Side-chain substitutions in a minibinder for a thioredoxin-like protein

The target is a thioredoxin-like fold domain-containing protein from Syntrophales.

Target sequence: MSKNSVKQVMIDNRQIGIVGLETAIEKAKTVCAKSSESEISSYLLGAVSDQNYIPSSAAAAYGKALLREYKIALNLPVDPETQNGLTILVLGMGCARCDQLQSDVRDVLSEMQIAADIRHVTDIREISHFGILGAPALVINNKVVAVGEIPPKSLIRRWITDACGIYF

Starting sequence of the 78-residue helical minibinder: SRERARLIERYFNYLEFSRDLYREFGGNADEALEFILEPPPASQARLARRLMEAVRDNPDADPATGRRLAAEILDEFQ

Predicted starting complex, target first:
């Protein structure tokens, strides 16, 4: 039996304790593996509503914050409006092409002198949130830019530039 | 052509991902397919099914066989 923990969450610039959020997120990882962001937000609101007071006027703000916590727990990129930086994911269950893609991305970042959070996601349940049919896949700030191939470094550079708003 | 070779390699990577799924579900193609198809676009559903059928029918394919299968599947979807 999971204990009902309280997790502090920032909602409209206020820190609010949410009872049962960790359990709700763990269940959502399976239940919402293929769900849209709005469906995930609605699921999480429902899953915590019995143990938390959520005013109807604040439901949208709660939903957005709970979705953000879900994304953080799954190592998914969060909305750039609420996070500074560049997040890059390579998706694939441990293949040589995944390693090559990671190396190419690191090369491009080094050439551009940009620091970025690069992660290799190998867990099938985490990968499934991106709806891909092939590996390797490249995700830059929550946008899938390549699936089933290693894109040219020139395209990787363009995508990173667009994601950061950095121009050379 | 160079573009054809690139597309064959992409479809081979699709097959290898399907093989990884197949193994994750204990060699149960139906479970693996159900997992990846929910919720799919209709065009991806037919391709996903075809890829998993190829994996199920060729569970021990070497890379050369895999690329031949990729070329066949590419031609079916052009």
């Amino acid at each position: 039996m999971s204990k009902n923990s309280v997790k502090q969450v920032m909602i409209d610039n206020r820190q609010i304790g949410i009872v049962g959020l960790e359990t709700a997120i763990e269940k959502a990882k399976t239940v919402c593996a293929k769900s849209s962001e709005s469906e995930i937000s609605s699921y999480l609101l429902g899953a915590v509503s019995d143990q938390n007071y959520i005013p109807s006027s604040a439901a949208a703000a709660y939903g957005k914050a709970l979705l953000r916590e879900y994304k953080i727990a799954l190592n998914l990129p969060v909305d750039p409006e609420t996070q500074n930086g560049l997040t890059i994911l390579v998706l694939g269950m441990g293949c040589a092409r995944c390693d090559q893609l990671q190396s190419d991305v690191r090369d491009v970042l080094s050439e551009m002198q940009i620091a970025a959070d690069i992660r290799h996601v190998t867990d099938i349940r985490e990968i499934s949130h991106f709806g891909i049919l092939g590996a390797p896949a490249l995700v830059i700030n929550n946008k899938v830019v390549a699936v089933g191939e290693i894109p040219p470094k020139s395209l990787i550079r363009r995508w990173i530039t667009d994601a950061c708003g950095i121009y050379f | 052509s160079r573009e054809r070779a690139r597309l064959i390699e992409r479809y081979f990577n699709y097959l290898e991902f399907s093989r990884d799924l197949y193994r994750e579900f204990g060699g149960n193609a139906d479970e693996a397919l159900e997992f990846i198809l929910e919720p799919p676009p209709a065009s991806q559903a037919r391709l996903a099914r075809r890829l998993m059928e190829a994996v199920r029918d060729n569970p021990d394919a070497d890379p050369a066989t895999g690329r031949r299968l990729a070329a066949e599947i590419l031609d079916e979807f052009q």

The target's site includes a helical stretch from I124 to H129, the loop from G131 to A135, and the segment V147, G148 and E149, along with M93 and R97. All structures, contacts and effects on binding described here are computed, not measured. Each variant is made from the template, the best design so far, and compared with it.

The first substitution, R6L, replaces an arginine in binder helix 1 that forms a salt bridge with the target's E149. It is predicted to weaken binding greatly, and the starting design remains the template. No reliable bound structure emerges, but leucine cannot pair with a carboxylate, so the missing charge is a likely cause.

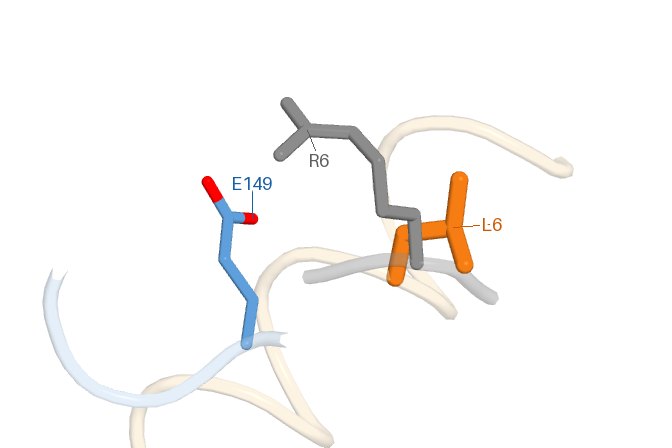
R6L beside the target's E149, with the old side chain gray, the new one orange and target residues blue. Dashes in these pictures mark polar contacts in a single prediction; the discussion ignores those that don't recur across predictions.

P39Y changes a proline in helix 2 that makes no consistent contact with the target. Predicted affinity is higher, and this variant becomes the template. The tyrosine lies against the target's S128 and H129 and hydrogen bonds to H129, probably helping by reaching surface that proline leaves unused. Binder P40 also meets the target's L133, while binder F17 loses touch with its M93 and I132.

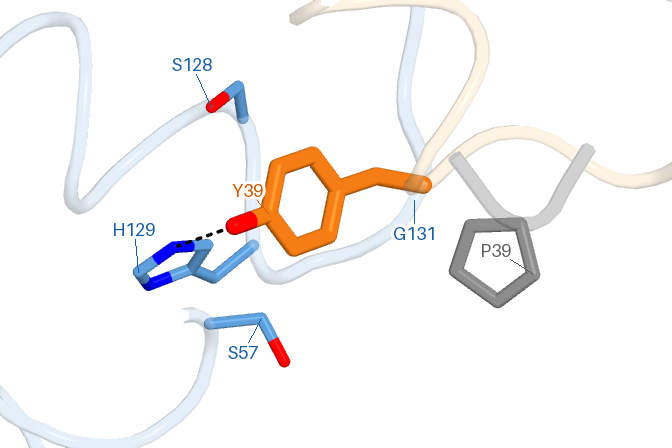
P39Y near the target's S128, H129 and G131, with the old binder laid onto the new pose.

Y39R exchanges that tyrosine, with its contacts to the target's S128 and H129, for arginine. The modelled interaction gets much weaker, and tyrosine stays. The variant cannot be placed on the target with confidence, which leaves the reason unclear.

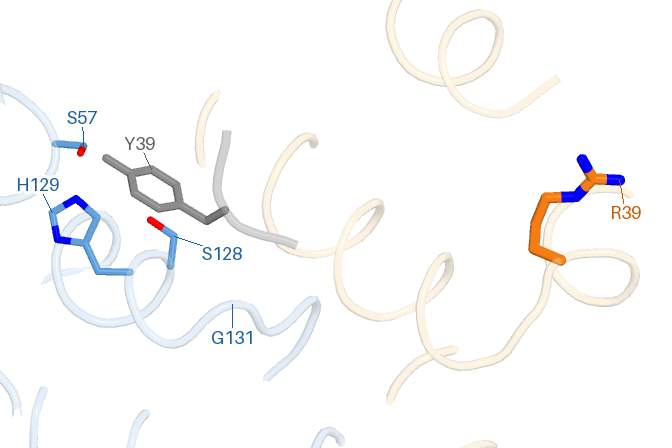
Y39R laid onto the template's pose, near the target's S128, H129 and G131.

In helix 1, F17L shrinks a phenylalanine that rests against the target's I124, I127, L133 and G134. The variant is a far poorer predicted binder and is set aside. Leucine keeps most of these neighbors and reaches the target's I132, but it loses I127, and binder P40 parts from the target's L133. Hydrophobicity alone seems insufficient here, perhaps because the broad ring fills the space better.

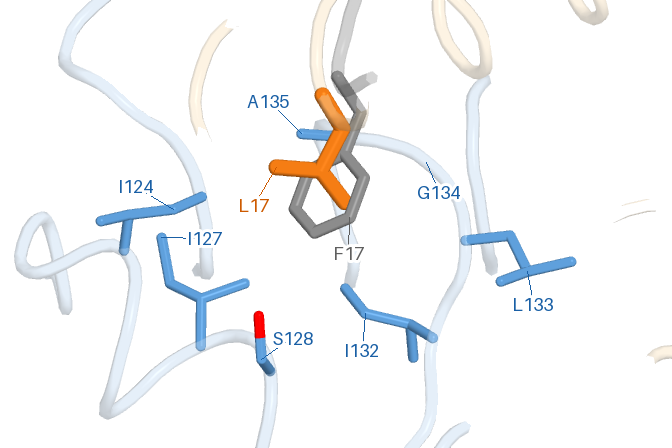
F17L among the target's I124, I127, I132, L133 and G134.

F17R puts a charged side chain in place of the same ring, among the same largely nonpolar target residues. This is expected to hurt badly, so phenylalanine is retained. There is no dependable model of the complex, though burying a charge in such surroundings is generally costly.

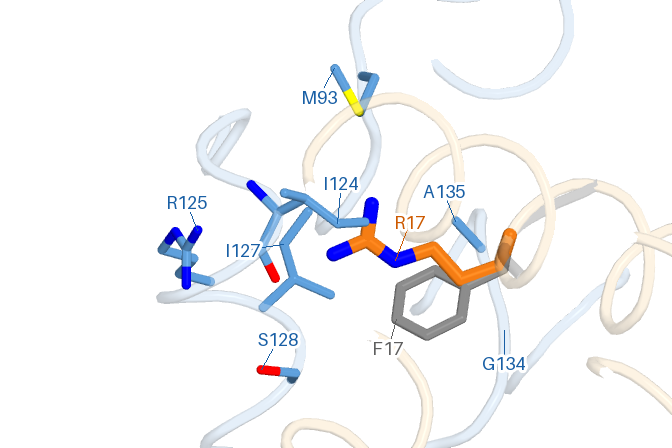
F17R laid onto the template's pose, near the target's M93, I124, I127 and G134.

The next variant combines R6M, Q44T and L47A. Binder R6 pairs with the target's E149, while Q44 and L47 in helix 3 both touch its L133. Predicted affinity falls sharply, and the template is unchanged. The binding geometry is uncertain, and losing the salt bridge, shortening the side chains around L133, or both could be responsible.

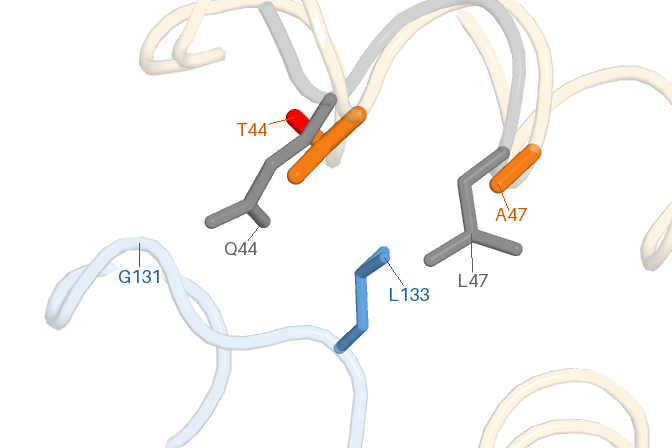
Q44T and L47A beside the target's G131 and L133.

R6M, Y14D and F17L together alter helix 1 at the salt bridge to the target's E149, the tyrosine covering its L133, G134, V147 and G148, and the phenylalanine beside its I127. The combination is predicted to weaken binding severely and is dropped. No trustworthy pose results. Since F17L alone already carries a large predicted penalty, the effects of R6M and Y14D cannot be read from this variant.

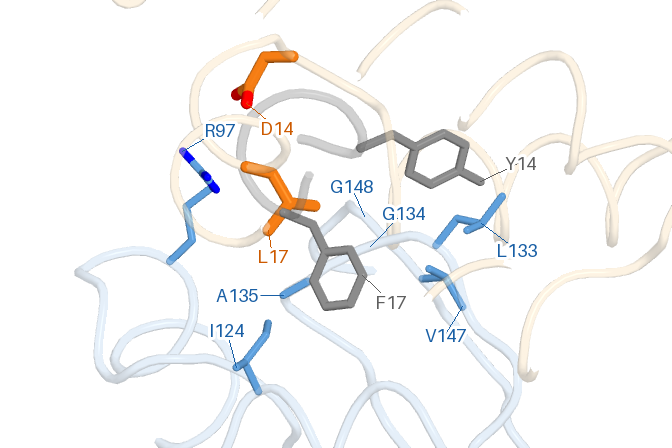
F17L and Y14D laid onto the template's pose, near the target's I124, L133, G134, V147 and G148.

F25R replaces a helix 1 phenylalanine that leans against the target's R125. The modelled interaction becomes far weaker, and the substitution is discarded. No convincing complex is obtained, but a plausible reason is that an aromatic ring suits an arginine neighbor, whereas another positive charge repels it.

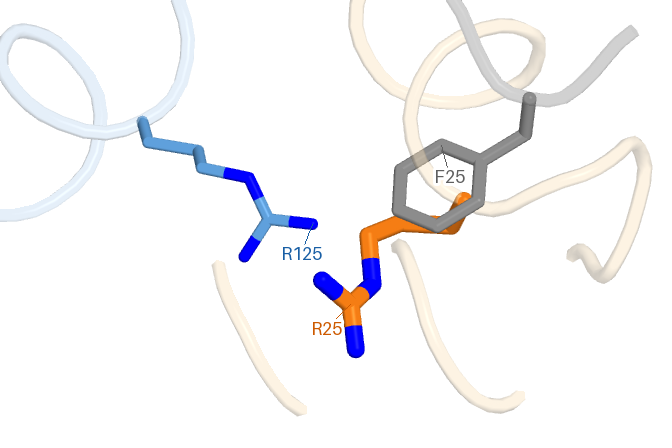
F25R beside the target's R125.

P40I changes a proline in the loop after helix 2, where it touches the target's L133. The result is a much better predicted binder and becomes the template. Isoleucine contacts the target's G131 as well as L133, suggesting that a branched hydrophobic side chain covers this loop more fully. Elsewhere, binder R10 gains a hydrogen bond to the target's V147 backbone and contact with E149, and binder E24 meets the target's R125. Part of the benefit may therefore come from better seating of the whole binder.

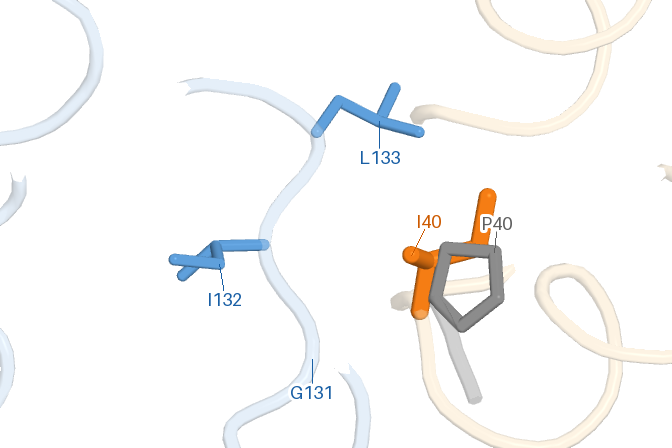
P40I beside the target's G131, I132 and L133.

I8V, L33F and Q44E are introduced together. Binder I8 and L33 have no regular partners on the target, while Q44 touches its L133. Predicted affinity is essentially unchanged, and none is carried forward. V8 and F33 remain out of contact, E44 still touches the target's L133, and binder Y14 also meets that leucine. The similar outcome fits an interface that has changed little.

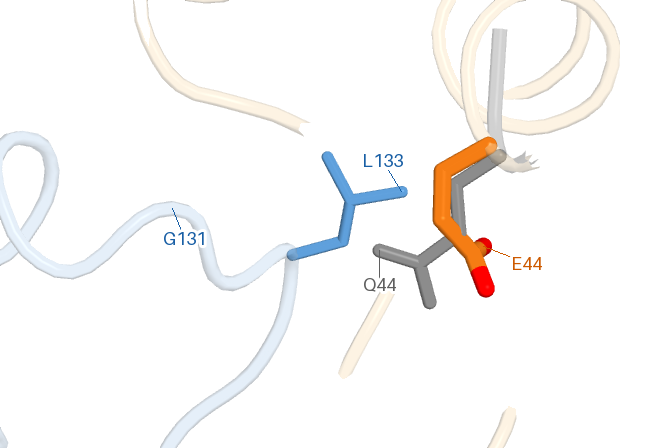
Q44E near the target's G131 and L133.

Q44E appears again, now with Y11R and D20A in helix 1. In the template, Q44 touches the target's L133, Y11 has no lasting target contact, and D20 lies against the target's M93. The set is predicted to strengthen binding, and all three substitutions enter the template. R11 stays clear of the target, A20 only grazes its M93 and I124, and E44 only brushes its L133. Binder Y14 gains contact with that leucine, and F17 with the methionine. Removing a carboxylate from nonpolar surroundings at position 20 may help, but no substitution can be credited individually.

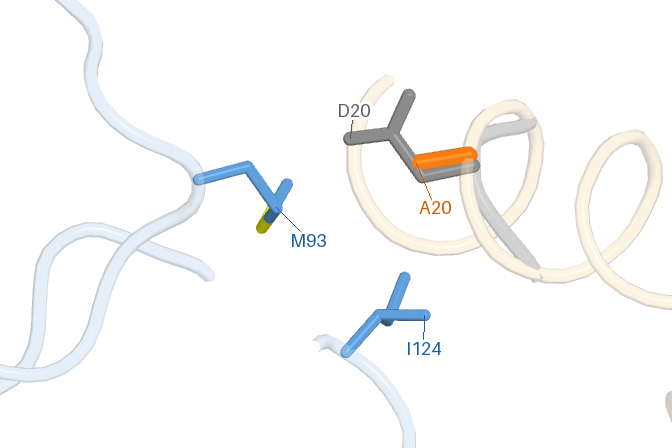
D20A near the target's M93 and I124.

A20I enlarges the new alanine, which just reaches the target's M93 and I124. The modelled interaction stays about as strong, so alanine is kept. Isoleucine does settle against both residues, showing that added contact need not bring a predicted gain.

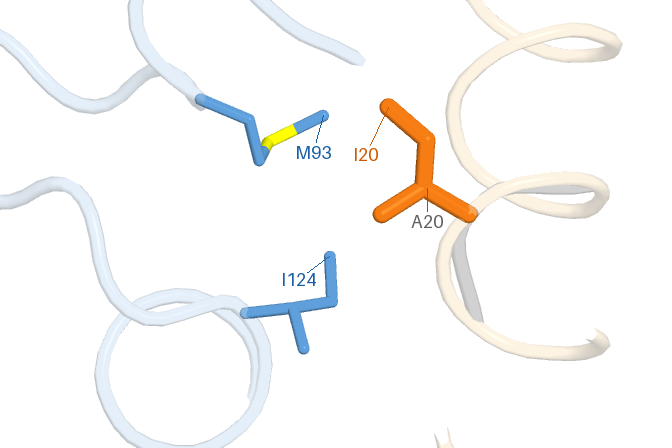
A20I beside the target's M93 and I124.

Y14L, A20L and F35L place leucine at three positions. Y14 spans the target's L133, G134, V147 and G148, A20 skims its M93 and I124, and F35 in helix 2 lies against its R125 and S128. Predicted affinity is far lower, and the template stands. L20 contacts M93 and L35 keeps both partners, but L14 no longer reaches V147 or G148. Binder N13 gains a hydrogen bond to the target's R97, while R10 loses its salt bridge to the target's E149, and binder E24 and I36 also lose contacts. The shorter reach at position 14 is a reasonable suspect, although it is not tested alone.

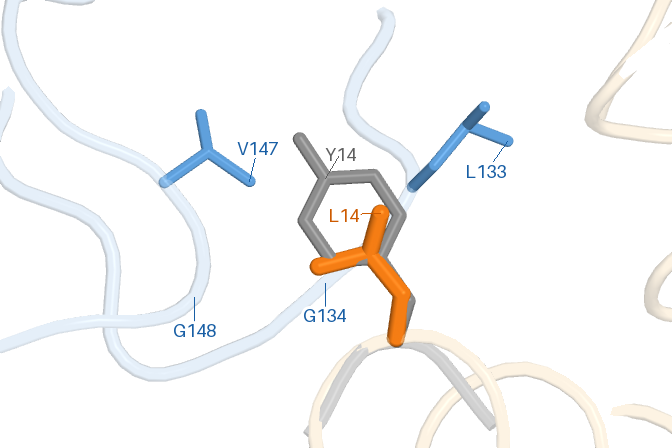
Y14L near the target's L133, G134, V147 and G148.

Y39R is now made in the current template, again replacing the tyrosine that touches the target's S128 and hydrogen bonds to its H129. This time predicted affinity hardly changes, and tyrosine is retained. Arginine keeps only the S128 contact, while binder N13 gains a hydrogen bond to the target's R97 and A20 moves against its M93. The contrast with the earlier large loss suggests that the intervening substitutions make the interface less dependent on Y39.

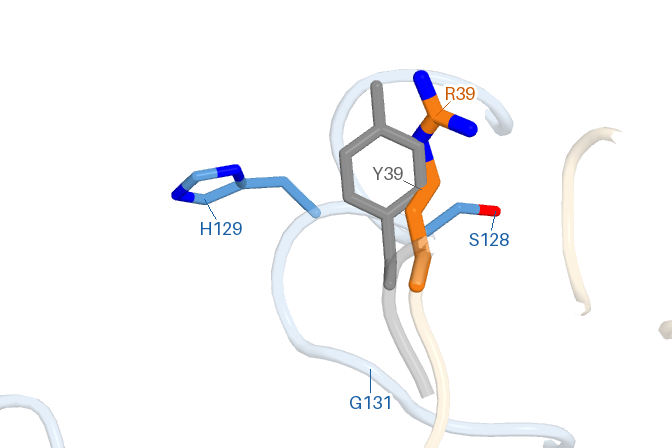
Y39R near the target's S128, H129 and G131.

N13I replaces a helix 1 asparagine that touches the target's G148 and hydrogen bonds to its backbone. The variant is a poorer predicted binder and is not adopted. Isoleucine contacts the target's R97 and G148, and binder F17 reaches its A135, but the new side chain cannot make the hydrogen bond. Binder R10 also loses its contacts with the target's G148 and E149, including the salt bridge. The added packing apparently does not repay these polar losses.

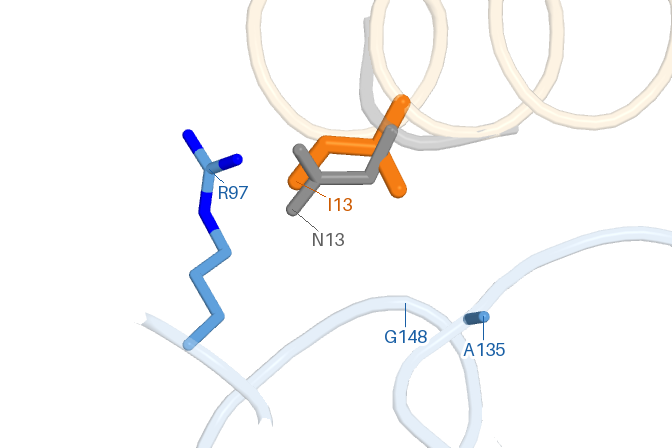
N13I near the target's R97, A135 and G148.

R10Q, F25Q and Y39L make up another combination. R10 hydrogen bonds to the target's V147 backbone, touches G148 and pairs with E149; F25 rests on the target's R125; and Y39 meets its S128 and H129. The set is expected to hurt binding and is not kept. Q10 preserves the backbone hydrogen bond but not the salt bridge, Q25 scarcely reaches R125, and L39 keeps its neighbors without the hydrogen bond. Binder N13 gains contact with the target's R97, but E24 loses its salt bridge to the target's R125. Any of these losses could contribute.

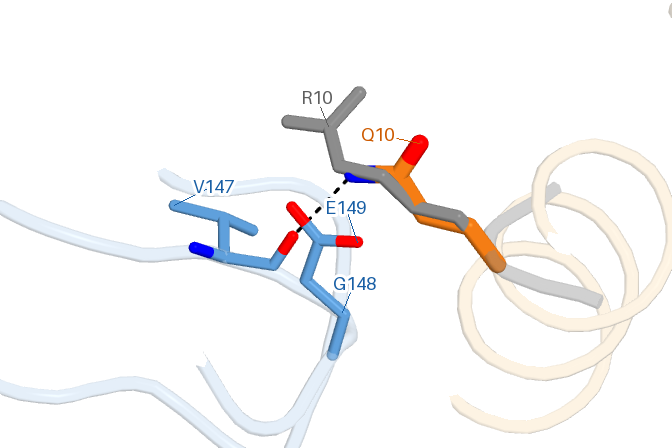
R10Q beside the target's V147, G148 and E149.

The best design overall carries Y11R, D20A, P39Y, P40I and Q44E. Its predicted affinity is far higher than that of the starting design, and its interface is modelled with confidence.

Final sequence: SRERARLIERRFNYLEFSRALYREFGGNADEALEFILEYIPASEARLARRLMEAVRDNPDADPATGRRLAAEILDEFQ

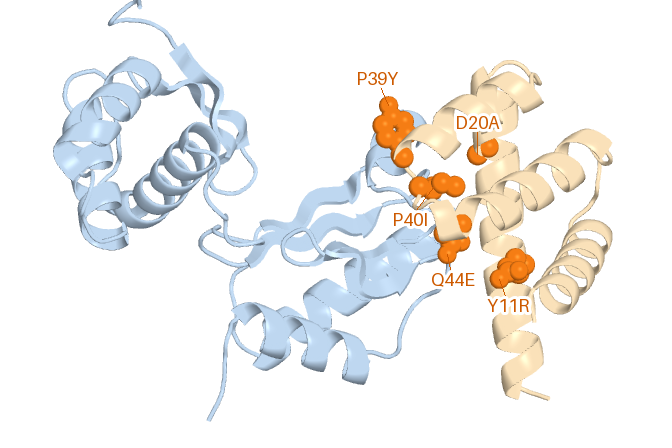
The final complex, with the target pale blue, the binder pale orange and the side chains that differ from the start as orange spheres.

Against this target, the predictions favor a hydrophobic center with polar partners around it. The center is best served by phenylalanine at binder position 17, against the target's I124, I127 and L133, and isoleucine at 40, over its G131 and L133. Binder Y14 and L47 add to this cover, though they are changed only in combinations. Around the center, the predictions favor arginine at 6, and probably at 10, for the target's E149, asparagine at 13 for its G148 backbone, and phenylalanine at 25 for its R125. Tyrosine at 39 suits the target's S128 and H129, though its importance depends on the rest of the binder, and position 20 accepts alanine or isoleucine about equally. The changes to avoid are a smaller or charged side chain at 17, a positive charge at 25, and hydrophobic replacements that give up the polar contacts at 6 and 13.